# Tuning a minibinder for a MEDS domain-containing protein

The target is a MEDS domain-containing protein from Bacillales.

Target sequence: MNELLIDLIDDLQKSNGGHILYHYDQMECYIQNAVSYITAGVRCGGHVLFVENDRNYFLIDKELTNLLGKEELNRVHFMNNFDFYYSNGNFNPDTVLKTFQNNIQPYIESHSKIFTWGLVEWGNVKDYIPLVEQYEKNLGNAVSDLGLISLCAYDNRNTPPELKENLMRCHDVLITDREYKYL

Starting binder sequence: SERFRRKSEEEEREYLRALSQRQLRQLQAAVRAGRSDRGAQEFGLRRIILDIYENGLVEDVPPDLREAVRRFLEEDDEEAAERLFRFLIEQ

Folding the sequences together gives this model.
């Protein structure tokens, strides 16, 4: 998968970015793919906004520290995904998009490359489906308008089929653990 | 390096335990202040329990609640979830 992700990022940089959907099945693959994505982003001179839970961050950072130098590590910017997605004590699509825009704004203003990785999680998804869909639609529009490369990750086993189908309609690329395809 | 030979596993486990405690305190504070809706609380609970299970920290859970952890994670058991939530908030 590592070479495939490098190729995908290369392709998206040569076009006008892309909104990537990642449905993961195996946590081991997820950690490796996150490490590969972040590494590819910083090694092309970019910054990476890495929105993730604390446990996965610990595992990913441990791998990154073995692979990257200090200057590269300084271009990885971690935020906890509960704080990012539930900042007002609920999941509000407008608030989440605003938080996203505020965090990438310095890089847009400085004409720096910025890649994003966001793990979206919930407890009970039933009440969140329309909210997640609205957020992702709005994010997709922002990604397209700004020419960003942005990845949204979901636990495949905890994502209902109707949400999966609707998410595919607002993304440009689908990634699974071992392959990708354009949508 | 040699600094990770024997003690790195213990240090890793202790760090992961501290992460779980931090997450728990965050959930407790939000609940006590009334600043979170039910969905945010359910995410917080699920994330804490998943971290405990995946980090091999189930032995830190009272024995009478360990089956509730399994039922919550493997069976989506709502009664188990409610029992775990009550326990965690009362800490």
């Amino acid at each position: 998968m590592n070479e495939l992700l490098i190729d995908l990022i290369d392709d998206l940089q040569k076009s006008n970015g892309g909104h990537i959907l990642y449905h993961y099945d195996q946590m081991e693959c997820y950690i490796q793919n996150a490490v590969s994505y972040i590494t590819a982003g910083v090694r092309c001179g970019g910054h990476v906004l890495f929105v993730e839970n604390d446990r996965n961050y610990f595992l990913i950072d441990k791998e990154l520290t073995n692979l990257l130098g200090k200057e590269e590590l300084n271009r990885v910017h971690f935020m906890n995904n509960f704080d990012f997605y539930y900042s007002n004590g609920n999941f509000n699509p407008d608030t989440v998009l605003k938080t996203f825009q505020n965090n990438i704004q310095p890089y847009i203003e400085s004409h720096s490359k910025i890649f994003t990785w966001g793990l979206v999680e919930w407890g009970n998804v039933k009440d969140y489906i329309p909210l997640v869909e609205q957020y992702e639609k709005n994010l997709g529009n922002a990604v397209s308008d700004l020419g960003l490369i942005s990845l949204c990750a979901y636990d495949n086993r905890n994502t209902p089929p109707e949400l999966k189908e609707n998410l595919m309609r607002c993304h440009d690329v689908l990634i699974t653990d071992r392959e990708y395809k354009y949508l | 390096s040699e600094r990770f030979r024997r003690k790195s596993e213990e240090e890793e486990r202790e760090y992961l335990r501290a992460l779980s405690q931090r997450q728990l305190r965050q959930l407790q504070a939000a609940v006590r202040a009334g600043r979170s809706d039910r969905g945010a609380q359910e995410f917080g609970l699920r994330r804490i329990i998943l971290d405990i299970y995946e980090n091999g920290l189930v032995e830190d859970v009272p024995p009478d609640l360990r089956e509730a952890v399994r039922r919550f994670l493997e069976e989506d058991d709502e009664e188990a979830a409610e029992r775990l939530f009550r326990f965690l908030i009362e800490q």

All structures and outcomes here are computed rather than measured, with each effect judged by comparing predicted interfaces.

## The binder's loops and the target's Phe82

Problem: Step 1 makes the swap R5Q in the starting binder's N-terminal loop. What does removing this positive charge do?

Solution: It is predicted to strengthen binding, and this variant becomes the running best. Neither Arg5 nor Gln5 keeps a lasting contact with the target, so the contacts do not explain the gain.

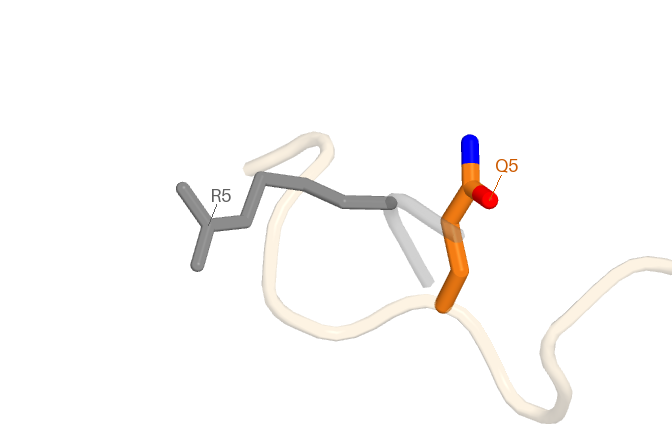
R5Q with the old binder laid onto the new pose, the old side chain gray and the new one orange; target residues, blue in other close-ups, are too distant to draw. In every panel, a dashed line is a polar contact in that particular model; the text follows the consensus of the predictions, so the two can differ.

Problem: Step 2 tries S36L in the loop before helix 2. How does a larger, nonpolar side chain fare here?

Solution: The swap is expected to enhance affinity and is kept. Ser36 only grazes the target's Gly89, whereas Leu36 rests against both Gly89 and Phe82, probably helping to shield that aromatic ring from water. Meanwhile, the target's Asp54 trades a salt bridge with the binder's Arg22 for a hydrogen bond with Gln23.

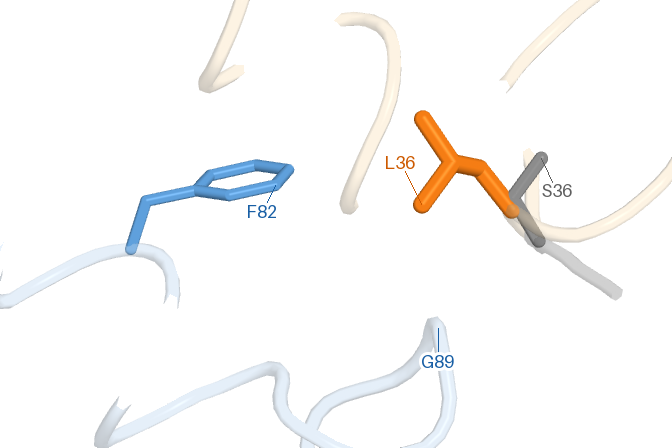
S36L beside the target's Phe82 and Gly89.

Problem: What happens when step 3 puts an aromatic ring on helix 2 with G44Y?

Solution: Binding is predicted to weaken, so glycine stays. Tyr44 presses against the target's Phe82, which Gly44 hardly reaches, but the hydrogen bond from the binder's Gln23 to the target's Asp54 disappears. The bulky ring may nudge the binder out of its fit elsewhere.

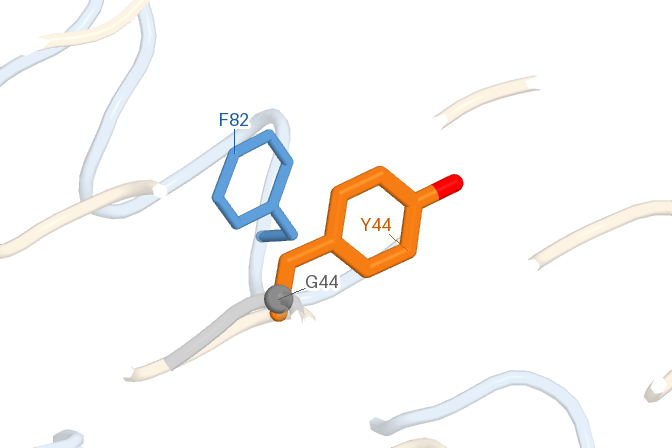
G44Y beside the target's Phe82.

## The N-terminal loop and helix 1

Problem: Step 4 reverses a charge near the binder's N-terminus with E2R. Does the sign matter?

Solution: Predicted affinity is about the same, and the swap is set aside. Glu2 makes a backbone hydrogen bond to the target's Tyr57, while Arg2 has no regular partner, which suggests that the bond contributes little.

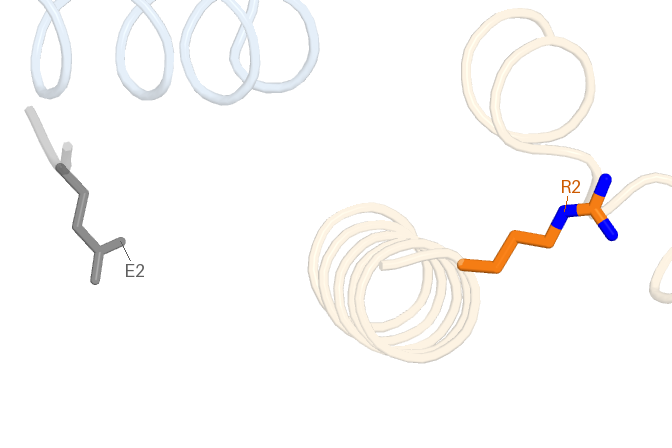
E2R with the old binder laid onto the new pose and no target residue near enough to draw.

Problem: In step 5, L19K replaces a nonpolar side chain on helix 1 with a positive one. What follows?

Solution: The swap is expected to reduce affinity sharply, and leucine stays. Leu19 lies against the target's Asp54; Lys19 keeps that contact and adds a salt bridge. Around it, however, the binder's Tyr15, Arg46 and Arg47 lose their packing against the target's Phe58, Gly123 and Asn53, respectively.

New contacts form too, from the binder's Arg47 to the target's Phe82 and from the binder's Leu50 and Asp51 to the target's Arg55. They apparently cannot repay the disturbed fit, or perhaps the cost of drawing lysine's charge out of water.

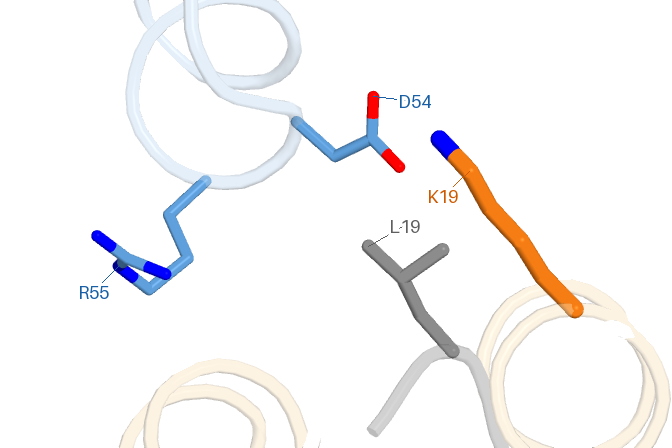
L19K with the target's Asp54 and Arg55.

Problem: Step 6 places tryptophan at the very start of the binder with S1W. Does so large a ring make a difference?

Solution: Binding is predicted to change little, so the running best stands. Ser1 sits against the target's Phe78, but Trp1 finds no stable resting place. A chain end may be too mobile to hold the ring in position.

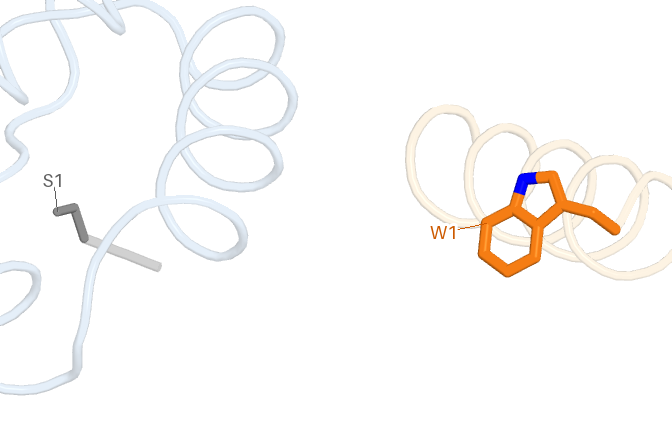
S1W with the old binder overlaid on the new pose and no target residue within drawing range.

Problem: What comes of making helix 1 more polar with L16Q in step 7?

Solution: Affinity is expected to stay roughly level, and the swap is not kept. Leu16 packs against the target's Phe58, while Gln16 only brushes Phe58 and Arg55. The binder also loses Gly39's backbone hydrogen bond to the target's Tyr128 and Arg47's packing against the target's Glu121. The contacts do not explain why these losses cost so little.

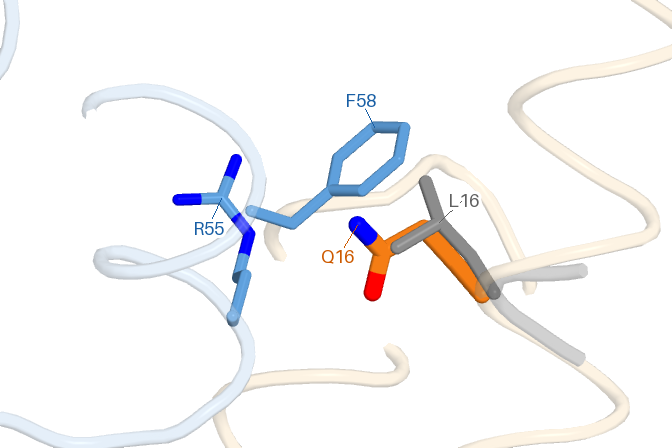
L16Q near the target's Arg55 and Phe58.

Problem: Step 8 exchanges one positive residue for another in the N-terminal loop. Does R6K shift anything?

Solution: No real change in binding is predicted, and arginine remains. Arg6 makes only glancing contact with the target's Asn66 and Lys6 has no consistent contact, so little seems to be at stake.

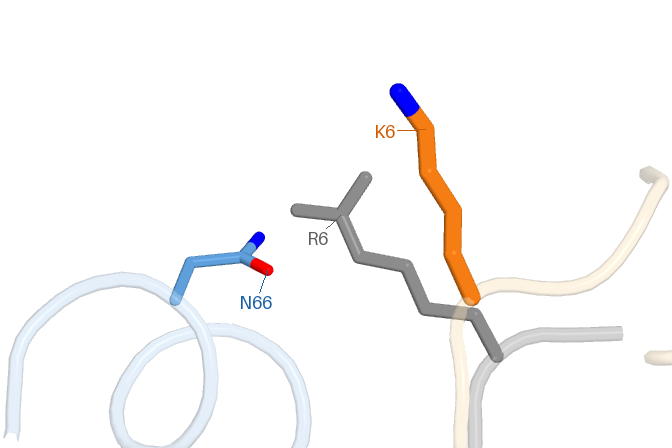
R6K near the target's Asn66.

## Helix 2 and the surface it faces

Problem: Step 9 combines N55E on helix 2 with R86D and E90R on helix 4. What does this reshuffling of charge do?

Solution: Together the swaps leave predicted affinity about where it was, and none is carried forward. The binder's Asn55 packs against and hydrogen-bonds to the target's Arg55; Glu55 makes a salt bridge there instead, plausibly an even trade. Binder positions 86 and 90 have no lasting target contact before or after. Elsewhere, the binder's Asp76 gains packing against the target's Asn124, and Arg47 loses packing against the target's Glu121.

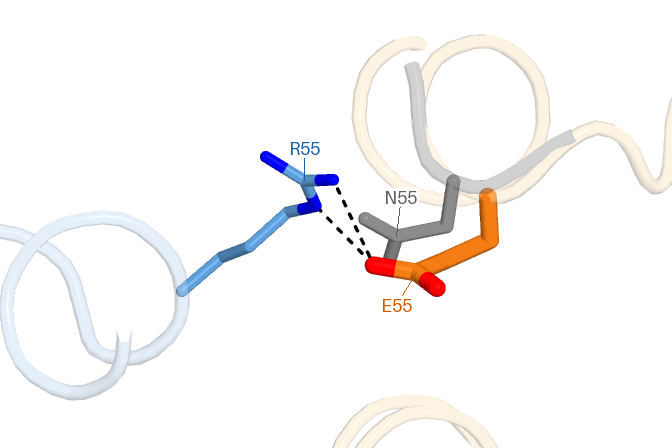
N55E facing the target's Arg55.

Problem: Step 10 makes E42R, R47K and E54M, all on helix 2. How does the trio fare?

Solution: It is predicted to weaken binding greatly and is dropped. Arg42 packs against the target's Gly123, where Glu42 only skims Gly123 and Asn124. Lys47 keeps arginine's contacts with the target's Asn53 and Glu121, salt bridge included. Met54 gives up Glu54's packing and salt bridge with the target's Arg55. That loss is a tempting culprit, but this step cannot separate the three swaps.

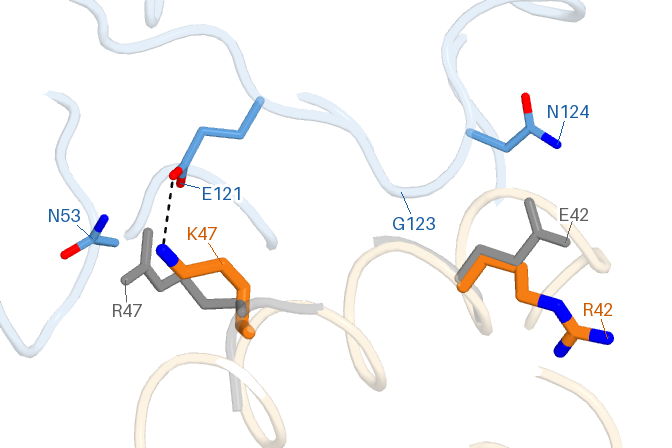
R47K and E42R with the target's Asn53, Glu121, Gly123 and Asn124.

Problem: What does R47K do by itself in step 11?

Solution: This swap alone is expected to reduce affinity steeply, so arginine stays. Arg47 packs against the target's Asn53 and Glu121 and forms a salt bridge with the latter. The lysine variant cannot be placed reliably on the target, leaving its contacts unknown. R47K could thus account for step 10's loss, though the other swaps are not cleared. Arginine's longer reach and flat, hydrogen-bonding guanidinium group may matter beyond its charge.

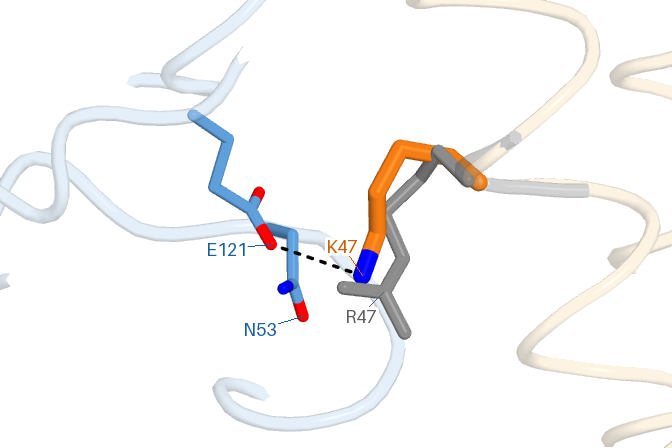
R47K with the target's Asn53 and Glu121.

Problem: Step 12 trades a ring on helix 2 for a small, branched side chain. What is the effect of F43V?

Solution: Binding is predicted to strengthen, and Val43 joins the running best. Phe43 contacts the target's Phe82, Tyr86, Glu121 and Trp122; Val43 keeps the first two and adds Tyr128. The binder's Arg46 and Asp76 gain packing and a hydrogen bond, respectively, with the target's Asn124, although Gly39 loses its backbone bond to the target's Tyr128. A compact nonpolar group may let the helix settle more comfortably against this aromatic patch.

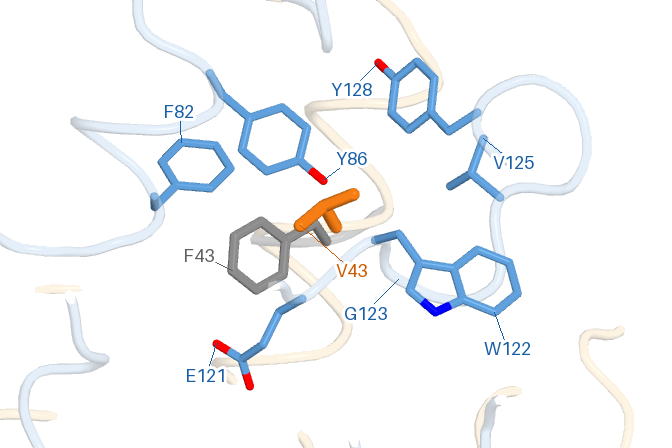
F43V among the target's Phe82, Tyr86, Glu121, Trp122 and Tyr128.

Problem: Step 13 trims another helix 2 side chain with R47A. How does a lone methyl group do?

Solution: The swap is expected to reduce affinity and is discarded. Ala47 keeps neither Arg47's packing against the target's Asn53 nor its salt bridge to Glu121. The target's Arg55 also switches its salt bridge from the binder's Glu54 to Asp51. With both lysine and alanine falling short, the site appears to favor arginine specifically.

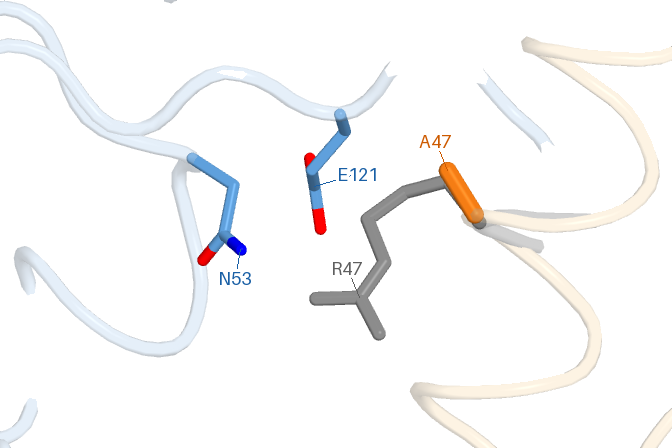
R47A beside the target's Asn53 and Glu121.

## The edges of the interface

Problem: Step 14 revisits the N-terminal loop with R6P. Does proline's rigid ring matter?

Solution: Predicted binding holds about steady, and the running best is unchanged. Arg6 has no lasting contact in that design, while Pro6 lies against the target's Phe58. The binder's Arg3 also gains packing with the target's Leu73 and Asp61, plus a salt bridge to the latter. Extra contacts from this loop seem to count for little.

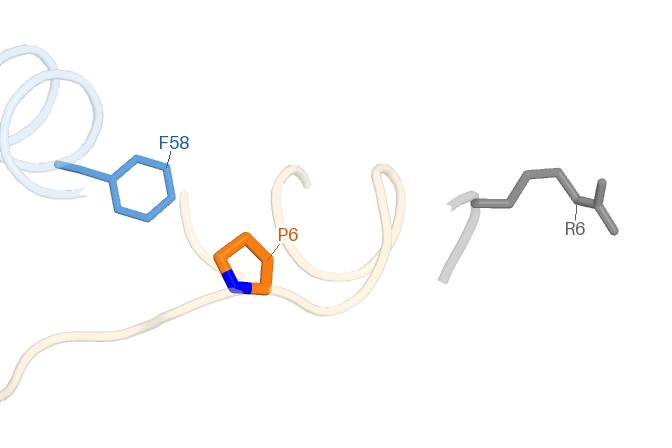
R6P near the target's Phe58, with the old binder laid onto the new pose.

Problem: What happens when step 15 shortens an acidic side chain on helix 1 with E12D?

Solution: Affinity is expected to be much the same, and glutamate stays. Like Glu12, Asp12 packs against the target's Phe58 and forms a salt bridge with Lys62, so either length seems to serve. The binder's Leu16 adds a contact with the target's Arg55.

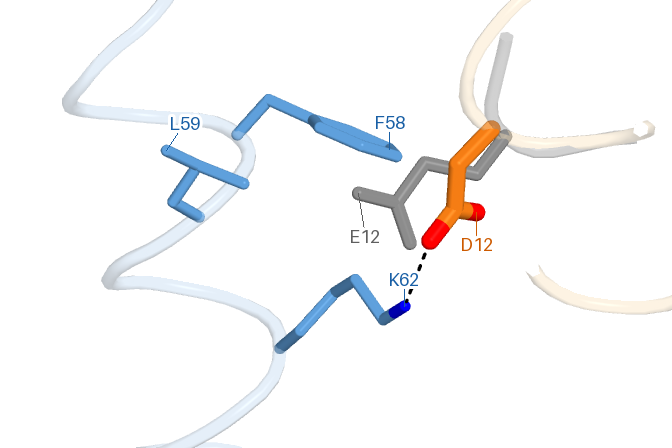
E12D with the target's Phe58, Leu59 and Lys62.

Problem: Step 16 combines L73A on helix 3, D76K in the following loop and F87R on helix 4. What is their joint effect?

Solution: The set is predicted to strengthen binding, and all three are carried forward. Binder positions 73 and 87 make no regular target contact in either form. Asp76's hydrogen bond and packing with the target's Asn124 give way to Lys76's faint touch on Asn158. The binder's Arg46 stops packing against the target's Gly123 and Asn124 and instead hydrogen-bonds to Gly123's backbone. That rearrangement may help, but no single swap can take the credit.

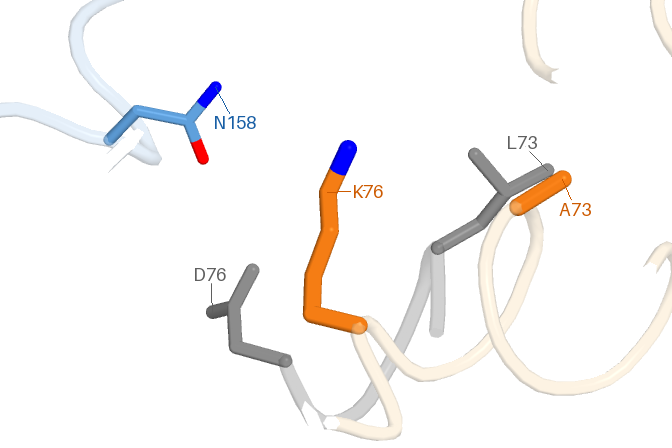
D76K and L73A with the target's Asn158, the old binder overlaid on the new pose.

Problem: Step 17 tries R6M in the N-terminal loop. How does a flexible, nonpolar side chain compare?

Solution: Expected affinity hardly moves, so the swap is left out. Neither Arg6 nor Met6 holds on to the target. Alongside the lysine and proline results, this suggests a tolerant position.

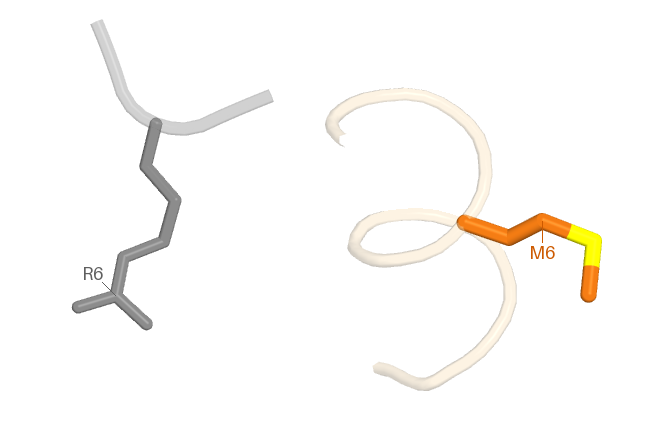
R6M with the old binder laid onto the new pose and no target residue close enough to show.

Problem: In step 18, R35L puts leucine into the loop before helix 2. What does it do there?

Solution: Binding is predicted to stay about the same, and arginine remains. Both Arg35 and Leu35 merely graze the target's Gly89. Unlike its neighbor Leu36, this leucine apparently finds no nonpolar surface to cover.

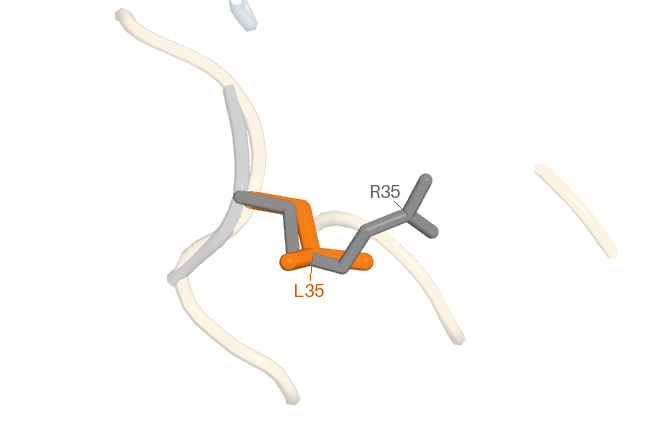
R35L, with no target residue near enough to draw.

## The whole interface

The best design overall comes from step 16 and carries R5Q, S36L, F43V, L73A, D76K and F87R. It is predicted to bind far more strongly than the start, and its interface is modelled with confidence.

Final binder sequence: SERFQRKSEEEEREYLRALSQRQLRQLQAAVRAGRLDRGAQEVGLRRIILDIYENGLVEDVPPDLREAVRRFAEEKDEEAAERLFRRLIEQ

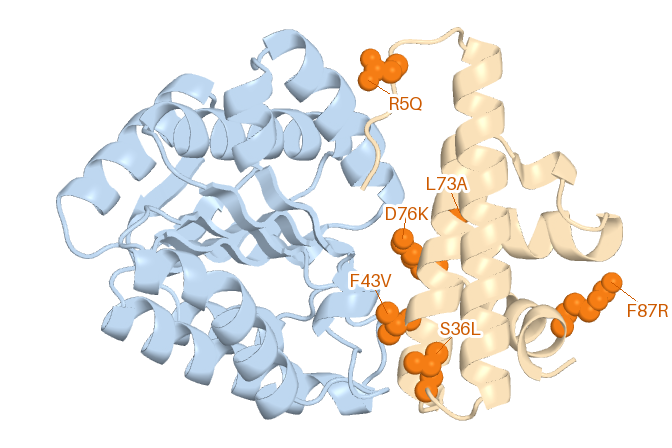
The whole final complex, with the target pale blue, the binder pale orange and the side chains that differ from the start as orange spheres.

What does this target want from a binder? At its aromatic patch, the predictions favor moderately sized nonpolar side chains: leucine at binder position 36 against the target's Phe82 and Gly89, and valine at 43, which in the final complex meets the target's Phe82, Tyr86, Trp122 and Tyr128. They also favor arginine at 47, facing the target's Asn53 and Glu121, and leucine over lysine at 19, beside the target's Asp54.

Around these positions, the modelled interface uses the binder's Tyr15 and Leu16 to cover the target's Phe58, though glutamine is tolerated at 16. Either acidic residue at 12 pairs with the target's Lys62, and asparagine or glutamate at 55 suits the target's Arg55. The binder's Asp37 and Ala40 add backbone hydrogen bonds to the target's Gly89 and Tyr128, but no swap tests them.

The predictions argue against tyrosine at binder position 44, lysine at 19, and lysine or alanine at 47. Broadly, they favor side chains that fit the surrounding interface over those that simply add a contact or preserve a charge.